The target is [ribosomal protein bS18]-alanine N-acetyltransferase from Erysipelotrichales.

Target sequence, possibly a single domain: MLIRKMELEDIDAVVAMEHELFTSPWSKEDLVYEITKNTFSTILVLEIEKEIVGYIGMWNLGDQTQITTLGVAKKHQGHGYSKVLMNKCIEISSYLGYDNINLEVRVSNQRAINLYQSCGFKIVAVRKDYYQDTHEDAYLMIREMEEKSCH

Starting minibinder: DDDVDGALISAFFRYKNNERYLNRFIRQLIRHGRENPGLRARLIELIRTGRPELKKIDPDLLRQLEELVQ

Computed backbone of the complex, before any changes:
């Protein structure tokens, strides 16, 4: 099991997972921008036996981390890989000395909300009509950096 | 700070067309612009050149952005 920065060779695998998992996936061009040009962005991949099974994207904004995406291929779900990726994000944010990690998640996405709560995130606000594709609300969830990991 | 300001401005041109991340990005841009006069000044200049691609933006965020750049 290896967690490492996403490289250009990973693009096709991550694009495929984005289309599998999200209604508004990142394009190949978006991912190239995030890993080659966006200096506040980091995308990590989880590699098992030379297969990319999941990824986490984050923005490191000087005082906080914002999680931008978290994906695990459907055939690899149910093995705790999302928590492995979340714990790595928490470790990086702790190393950077940031105040918190935050994210926004669809209110209907109970599975993701449960995961984030198990990682010490709490719902702190509702963003009404946040997602333009569905007009769904978002929860703003924040983890204060006094917690060290998920469990 | 100038490197962060440049990165945020450059990312604006990328995220203005990204429906999934536009609102997340604009919220961070507003927060940083409120605390960083240099970034705010660059945003004022940017907005004056027209931004029709922002019409998918959350209306409340658009209002906050307009208040920031007044």

Every structure and binding effect described here comes from prediction rather than measurement.

## Round 1: R14K

R14, in the binder's first helix, forms a salt bridge with target D30, hydrogen bonds to the backbone of target E29, and lies against that residue and Y33. Replacing it with lysine is predicted to impair binding, so the starting design remains the reference, the best design so far. The variant has no reliable pose, but the result suggests that positive charge alone does not reproduce what arginine does here.

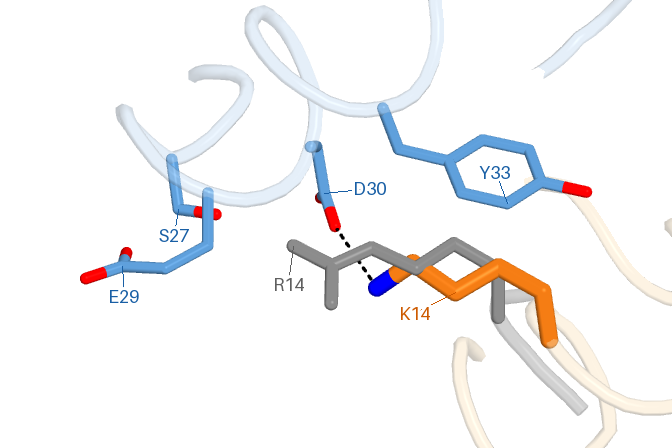
R14K beside target E29, D30 and Y33, with the old side chain in gray, the new one in orange and target residues in blue. Each close-up shows one of several predicted models, with close polar atoms joined by dashes; the description keeps to bonds found in a majority of the models.

## Round 2: A7S, N18G, R31M

Binder A7 rests on target F40 from helix 1, while N18, in a loop, grazes target D30. R31, in helix 2, pairs with target D63 and leans on Q64. The triple mutant ranks far worse and cannot be placed with confidence. Methionine cannot keep the salt bridge, and serine brings a hydroxyl to an aromatic surface; either could contribute, as could a more flexible loop.

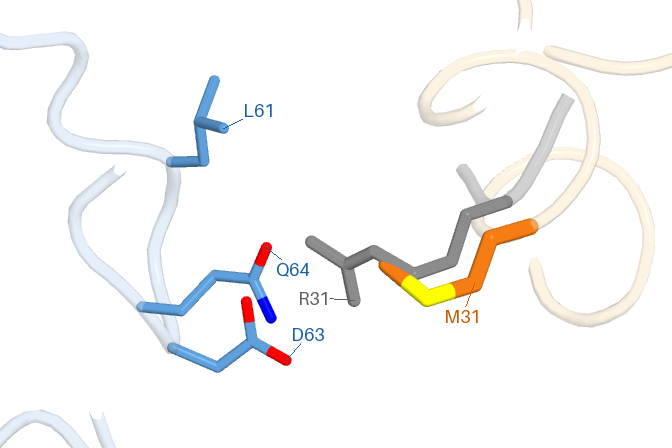
R31M, overlaid on the earlier pose, near target L61, D63 and Q64.

## Round 3: S10Y, H32W

Both binder positions are peripheral: S10 in helix 1 brushes target Y33, and H32 in helix 2 brushes target L61. With large aromatics at both, the design is predicted to bind much more weakly. Its pose is uncertain, so crowding at the edge of the interface is only a guess.

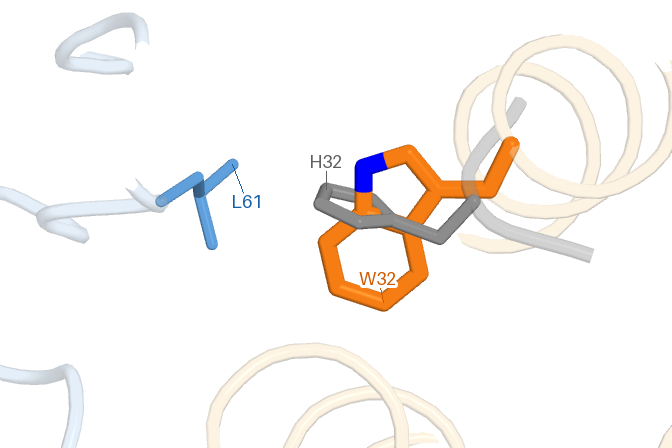
H32W next to target L61.

## Round 4: E19D

Binder E19, early in helix 2, has no lasting contact with the target. Shortening it to aspartate is disfavored by the calculation, and no dependable pose emerges. The charge is unchanged, so aspartate's lower helix propensity may be the cause.

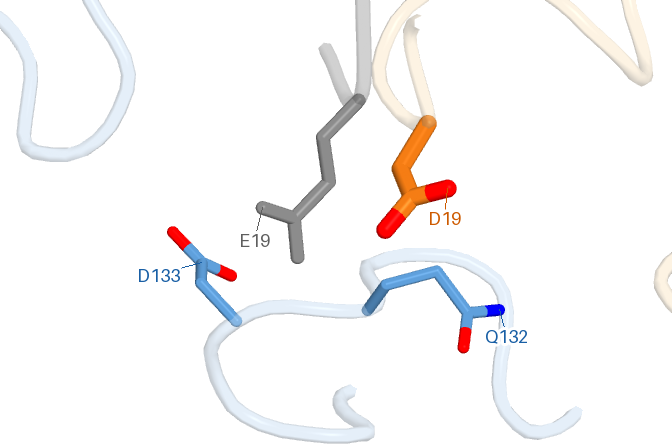
E19D near target Q132 and D133.

## Round 5: K56N

K56 sits in the binder's third helix and makes only glancing contact with target Q132. The asparagine variant ranks worse. It lacks a trustworthy pose, and so marginal a contact does not explain the loss.

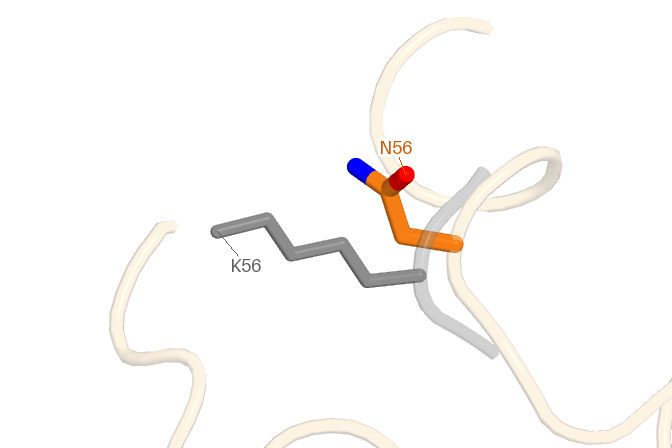
K56N overlaid on the earlier pose, with no target residue close enough to draw.

## Round 6: E19S

Binder E19, still without a steady partner on the target, now loses its charge as well as its length. Serine is predicted to impair binding, again leaving the pose unresolved. Both replacements generally favor helices less than glutamate does, which hints at a role in supporting the binder's own structure.

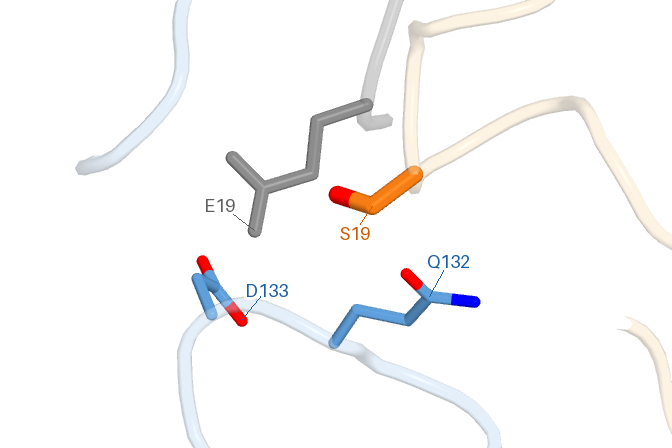
E19S near target Q132 and D133.

## Round 7: V4L

V4, near the start of the binder's first helix, makes no consistent target contact. The leucine variant is predicted to bind more tightly and becomes the reference.

L4 reaches target F40 and L61, joining binder A7, L8 and A11 around the F40 ring. The longer side chain probably fills out this hydrophobic patch. Elsewhere, binder Y21 meets target W59 and binder Q28 gains a hydrogen bond to target Q66, while binder R14 stops packing against target E29.

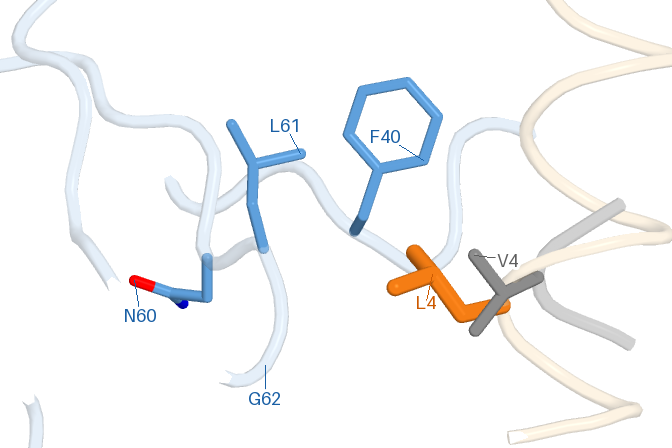
V4L beside target F40, N60, L61 and G62.

## Round 8: S10D, R14Q

In the binder's first helix, S10 skims target Y33. R14 lies against target Y33 and D30, with a salt bridge to D30 and a hydrogen bond to the E29 backbone. The calculation favors the pair, and both mutations are carried forward.

D10 still only skims target Y33, while Q14 keeps the Y33 packing and gives up arginine's other contacts. Binder Y15 now also leans on target Y33, and binder R24 on target Q66. The salt bridge at position 14 therefore seems dispensable, though neither mutation can be credited alone.

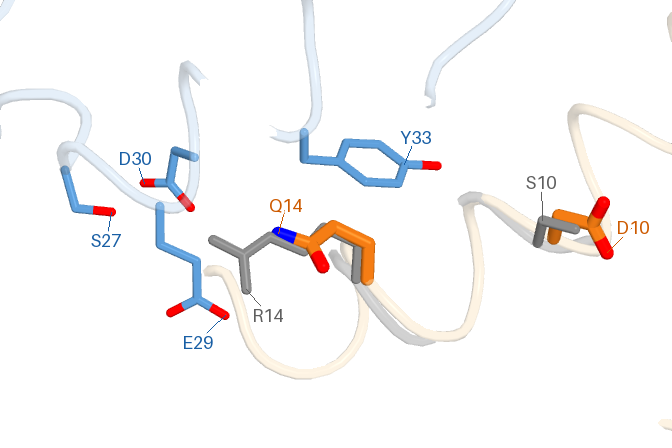
R14Q and S10D near target E29, D30 and Y33.

## Round 9: D10P, Q14I, R20H

Binder D10 lightly touches target Y33, and Q14 packs against it. R20, in helix 2, forms a salt bridge with target E18, hydrogen bonds to the S24 backbone, and rests on S24 and W26. Predicted binding is much worse for this combination, which yields no reliable pose. Proline probably disturbs helix 1, and histidine lacks arginine's reach and dependable charge.

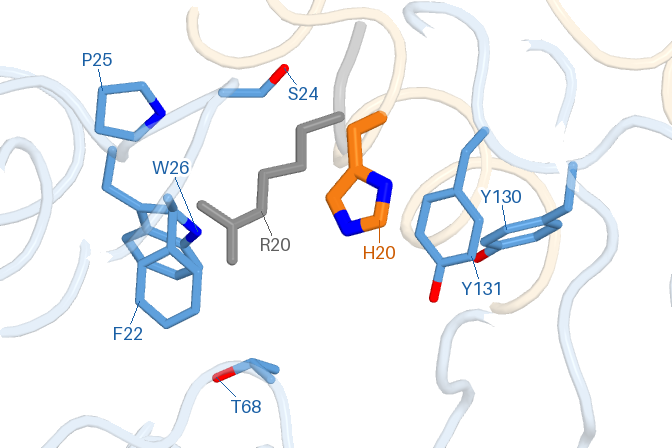
R20H among target F22, S24, W26, Y130 and Y131.

## Round 10: L4V, N18R, R24I

Binder L4 covers target F40 and L61, and N18 grazes target D30. R24, in helix 2, lies on target W59 and Q66, pairs with E104, and hydrogen bonds to Y130 and the T68 backbone. The variant ranks far worse.

R18 gains a salt bridge to target D30, but V4 loses target F40, and I24 retains packing without any of arginine's polar bonds. Binder Y15 also loses its hydrogen bond to target W59. Undoing round 7 and removing the pairing with target E104 plausibly outweigh the new salt bridge.

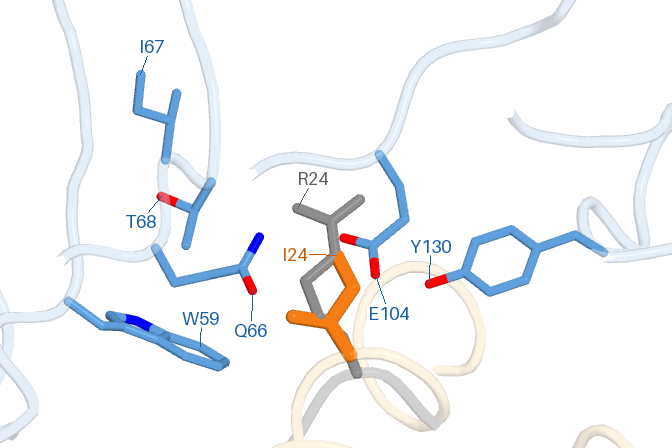
R24I among target W59, Q66, T68, E104 and Y130.

## Round 11: A7F, E19D, F25W

Binder A7 sits against target F40, E19 now just reaches target Q132, and F25 in helix 2 spans target F40 and W59. These mutations are strongly disfavored, and the pose is undetermined. Larger rings may overfill the space around target F40, although E19D already ranked worse alone.

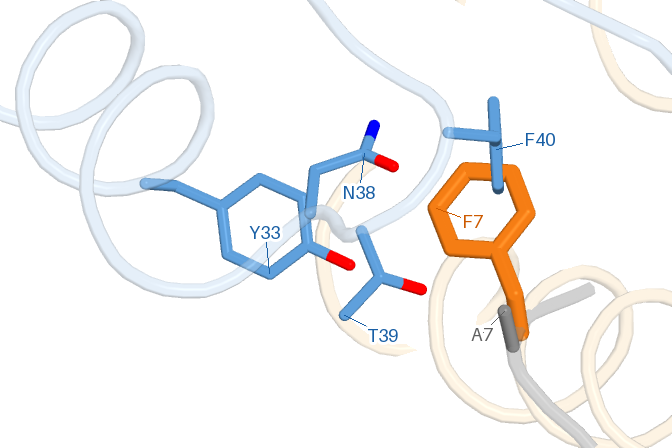
A7F, overlaid on the earlier pose, near target Y33, N38, T39 and F40.

## Round 12: A11W, Q14L

Along the binder's first helix, A11 contacts target F40 and Q14 contacts target Y33. The double mutant is predicted to bind far more weakly. No convincing pose is available, but tryptophan is the likelier cause, since a site that fits alanine closely may have no room for an indole.

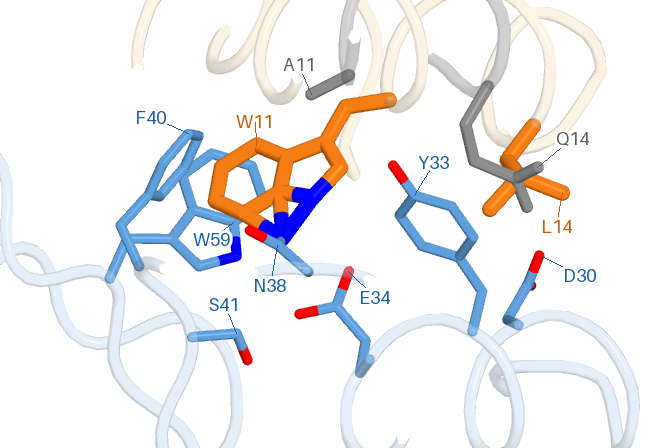
A11W and Q14L near target Y33, N38, F40 and W59.

## Round 13: D10V, Y15T, Y21L

Binder D10 is at the fringe of target Y33. Y15, in the loop after helix 1, packs on target Y33 and W59 and hydrogen bonds to E34, N38 and W59. Y21, in helix 2, lies against target W26, W59 and T68, with hydrogen bonds to W26 and the T68 backbone. Changing all three is predicted to impair binding severely.

V10 stays peripheral, and L21 keeps the packing without the hydrogen bonds. T15 touches target D30 and Y33 but loses W59 and all of tyrosine's hydrogen bonds. Threonine is probably too short to serve this polar site, though its effect is not isolated.

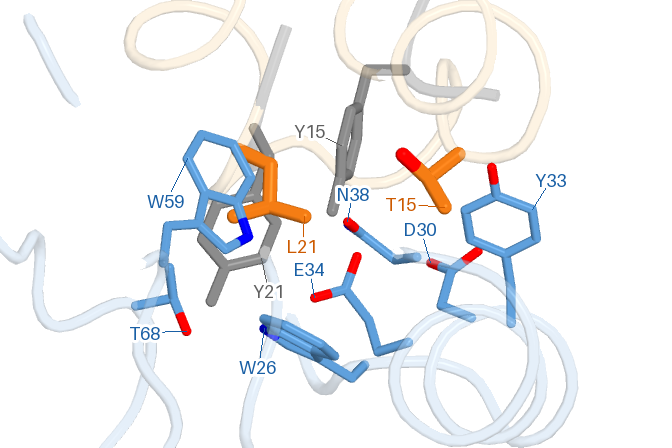
Y21L and Y15T among target W26, Y33, E34, N38, W59 and T68.

## Round 14: F13R

F13 belongs to the binder's first helix and has no regular contact with the target. Arginine here ranks far worse. It makes no steady contact either, and the only loss is binder R24's packing on target Q66. That hardly explains so large a drop; phenylalanine may instead help hold the binder's helices together.

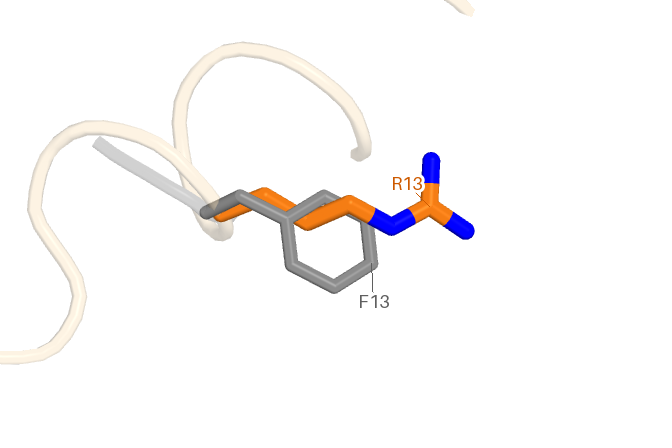
F13R, with no target residue close enough to draw.

## Round 15: Q14V, E35K

Binder Q14 rests on target Y33, while E35 in helix 2 has no stable target partner. Together the mutations are predicted to improve binding, and this design becomes the reference.

V14 keeps the contact with target Y33, and K35 forms a salt bridge with target D63, which also pairs with binder R31. Target W26 gains contact with binder Y15 and loses it with binder R20. A positive charge beside an aspartate and a nonpolar group against a ring both make chemical sense, but their shares of the gain are unknown.

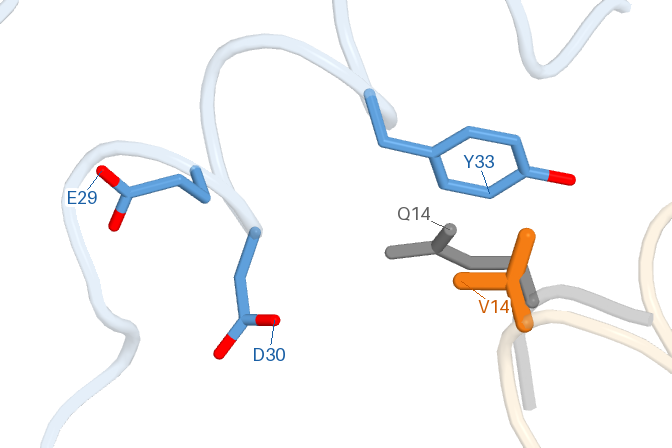
Q14V beside target E29, D30 and Y33.

## Round 16: R20P

Binder R20 pairs with target E18, packs on target S24 and hydrogen bonds to its backbone. With proline, the design is predicted to bind much worse.

P20 has no steady target contact, and binder Y15 comes away from target W26. New hydrogen bonds from binder N18 to target D30 and binder R31 to target Q64 apparently do not compensate. Together with round 9, this suggests that the position benefits from a long hydrogen bond donor, although proline may also alter the helix.

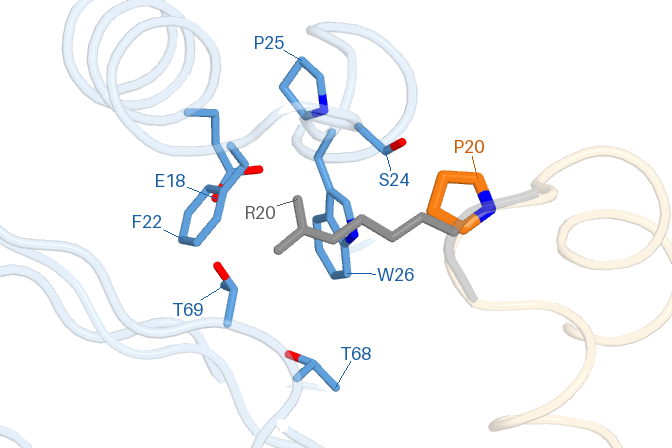
R20P near target E18, F22, S24 and W26.

## Round 17: R24I, R27E

Both binder arginines, in helix 2, form salt bridges with target E104. R24 also packs on target W59 and bonds to the T68 backbone, while R27 lies against the like-charged target R127. The double mutant ranks worse.

I24 contacts target W59, Q66 and Y130, with a backbone hydrogen bond to Y130. E27 gains a salt bridge to target R127 but sits near E104, exchanging one repulsion for another. Leaving target E104 without either arginine is a likely cost, consistent with round 10.

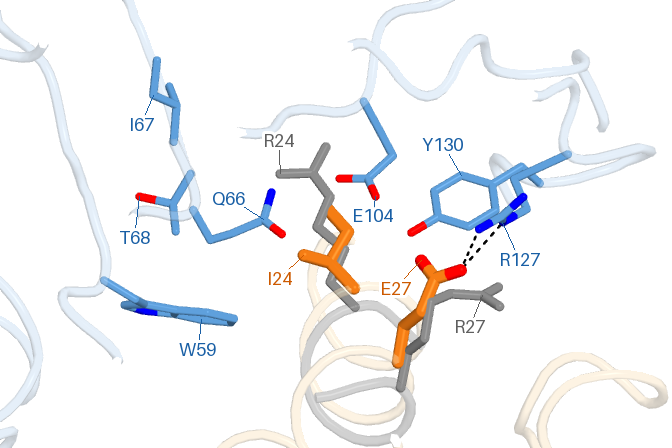
R24I and R27E among target W59, Q66, E104, R127 and Y130.

## Round 18: D2P, Y21A, F25I

D2, in the binder's N-terminal loop, has no persistent target contact. Binder Y21 packs on target W26 and T68 and hydrogen bonds to both, while F25 covers target F40 and W59. This variant is predicted to bind better, and all three mutations are kept.

P2 remains off the interface, and A21 and I25 each pack only on target W59. Binder Y15 leaves target W59 for closer packing on D30 and E34, while binder R20 trades its salt bridge to target E18 for contact with Y130. Smaller side chains may let the binder settle differently, but the contacts do not clearly explain the gain.

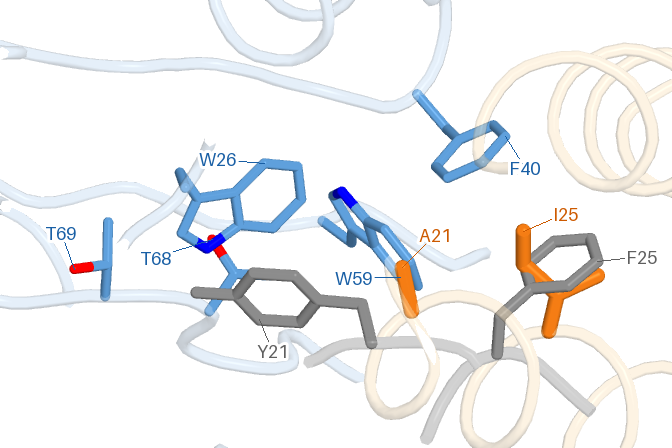
Y21A and F25I near target W26, F40, W59 and T68.

## What the target wants

The round 18 design is the best overall, ranking far better than the start with a confidently predicted interface. It carries D2P, V4L, S10D, R14V, Y21A, F25I and E35K.

Final sequence: DPDLDGALIDAFFVYKNNERALNRIIRQLIRHGRKNPGLRARLIELIRTGRPELKKIDPDLLRQLEELVQ

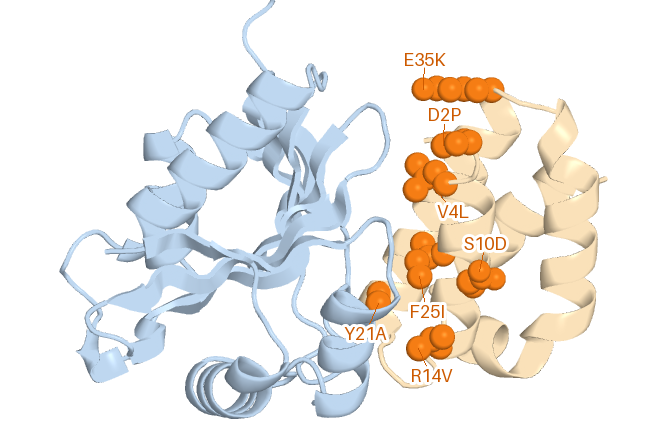
The final complex, with the target in pale blue, the binder in pale orange and side chains that differ from the start as orange spheres.

The predictions favor nonpolar packing around two target aromatics. Target F40 takes binder L4, A7, L8 and A11, with leucine at position 4 the only gain isolated by a single mutation. Target W59 takes binder A21, I25 and R24, and needs no aromatic partner at 21 or 25. Binder V14 suffices against target Y33, while Y15 supplies a ring for packing and hydrogen bonds to target E34 and N38.

Around these patches, the calculations favor long, positive binder side chains: R20 at the target S24 backbone, R24 at target E104, and R31 and K35 at target D63. Binder Q28 adds a hydrogen bond to target Q64. Binder R27 remains near target R127, but reversing its charge alongside R24I is disfavored.

The predictions argue against proline at binder position 20 and, on the weaker evidence of combined mutations, against bulky rings at 7 and 11, proline at 10, and shortening Y15 or R24. They also favor keeping binder F13, E19 and K56, whose replacements rank worse even though these residues have little or no target contact when mutated.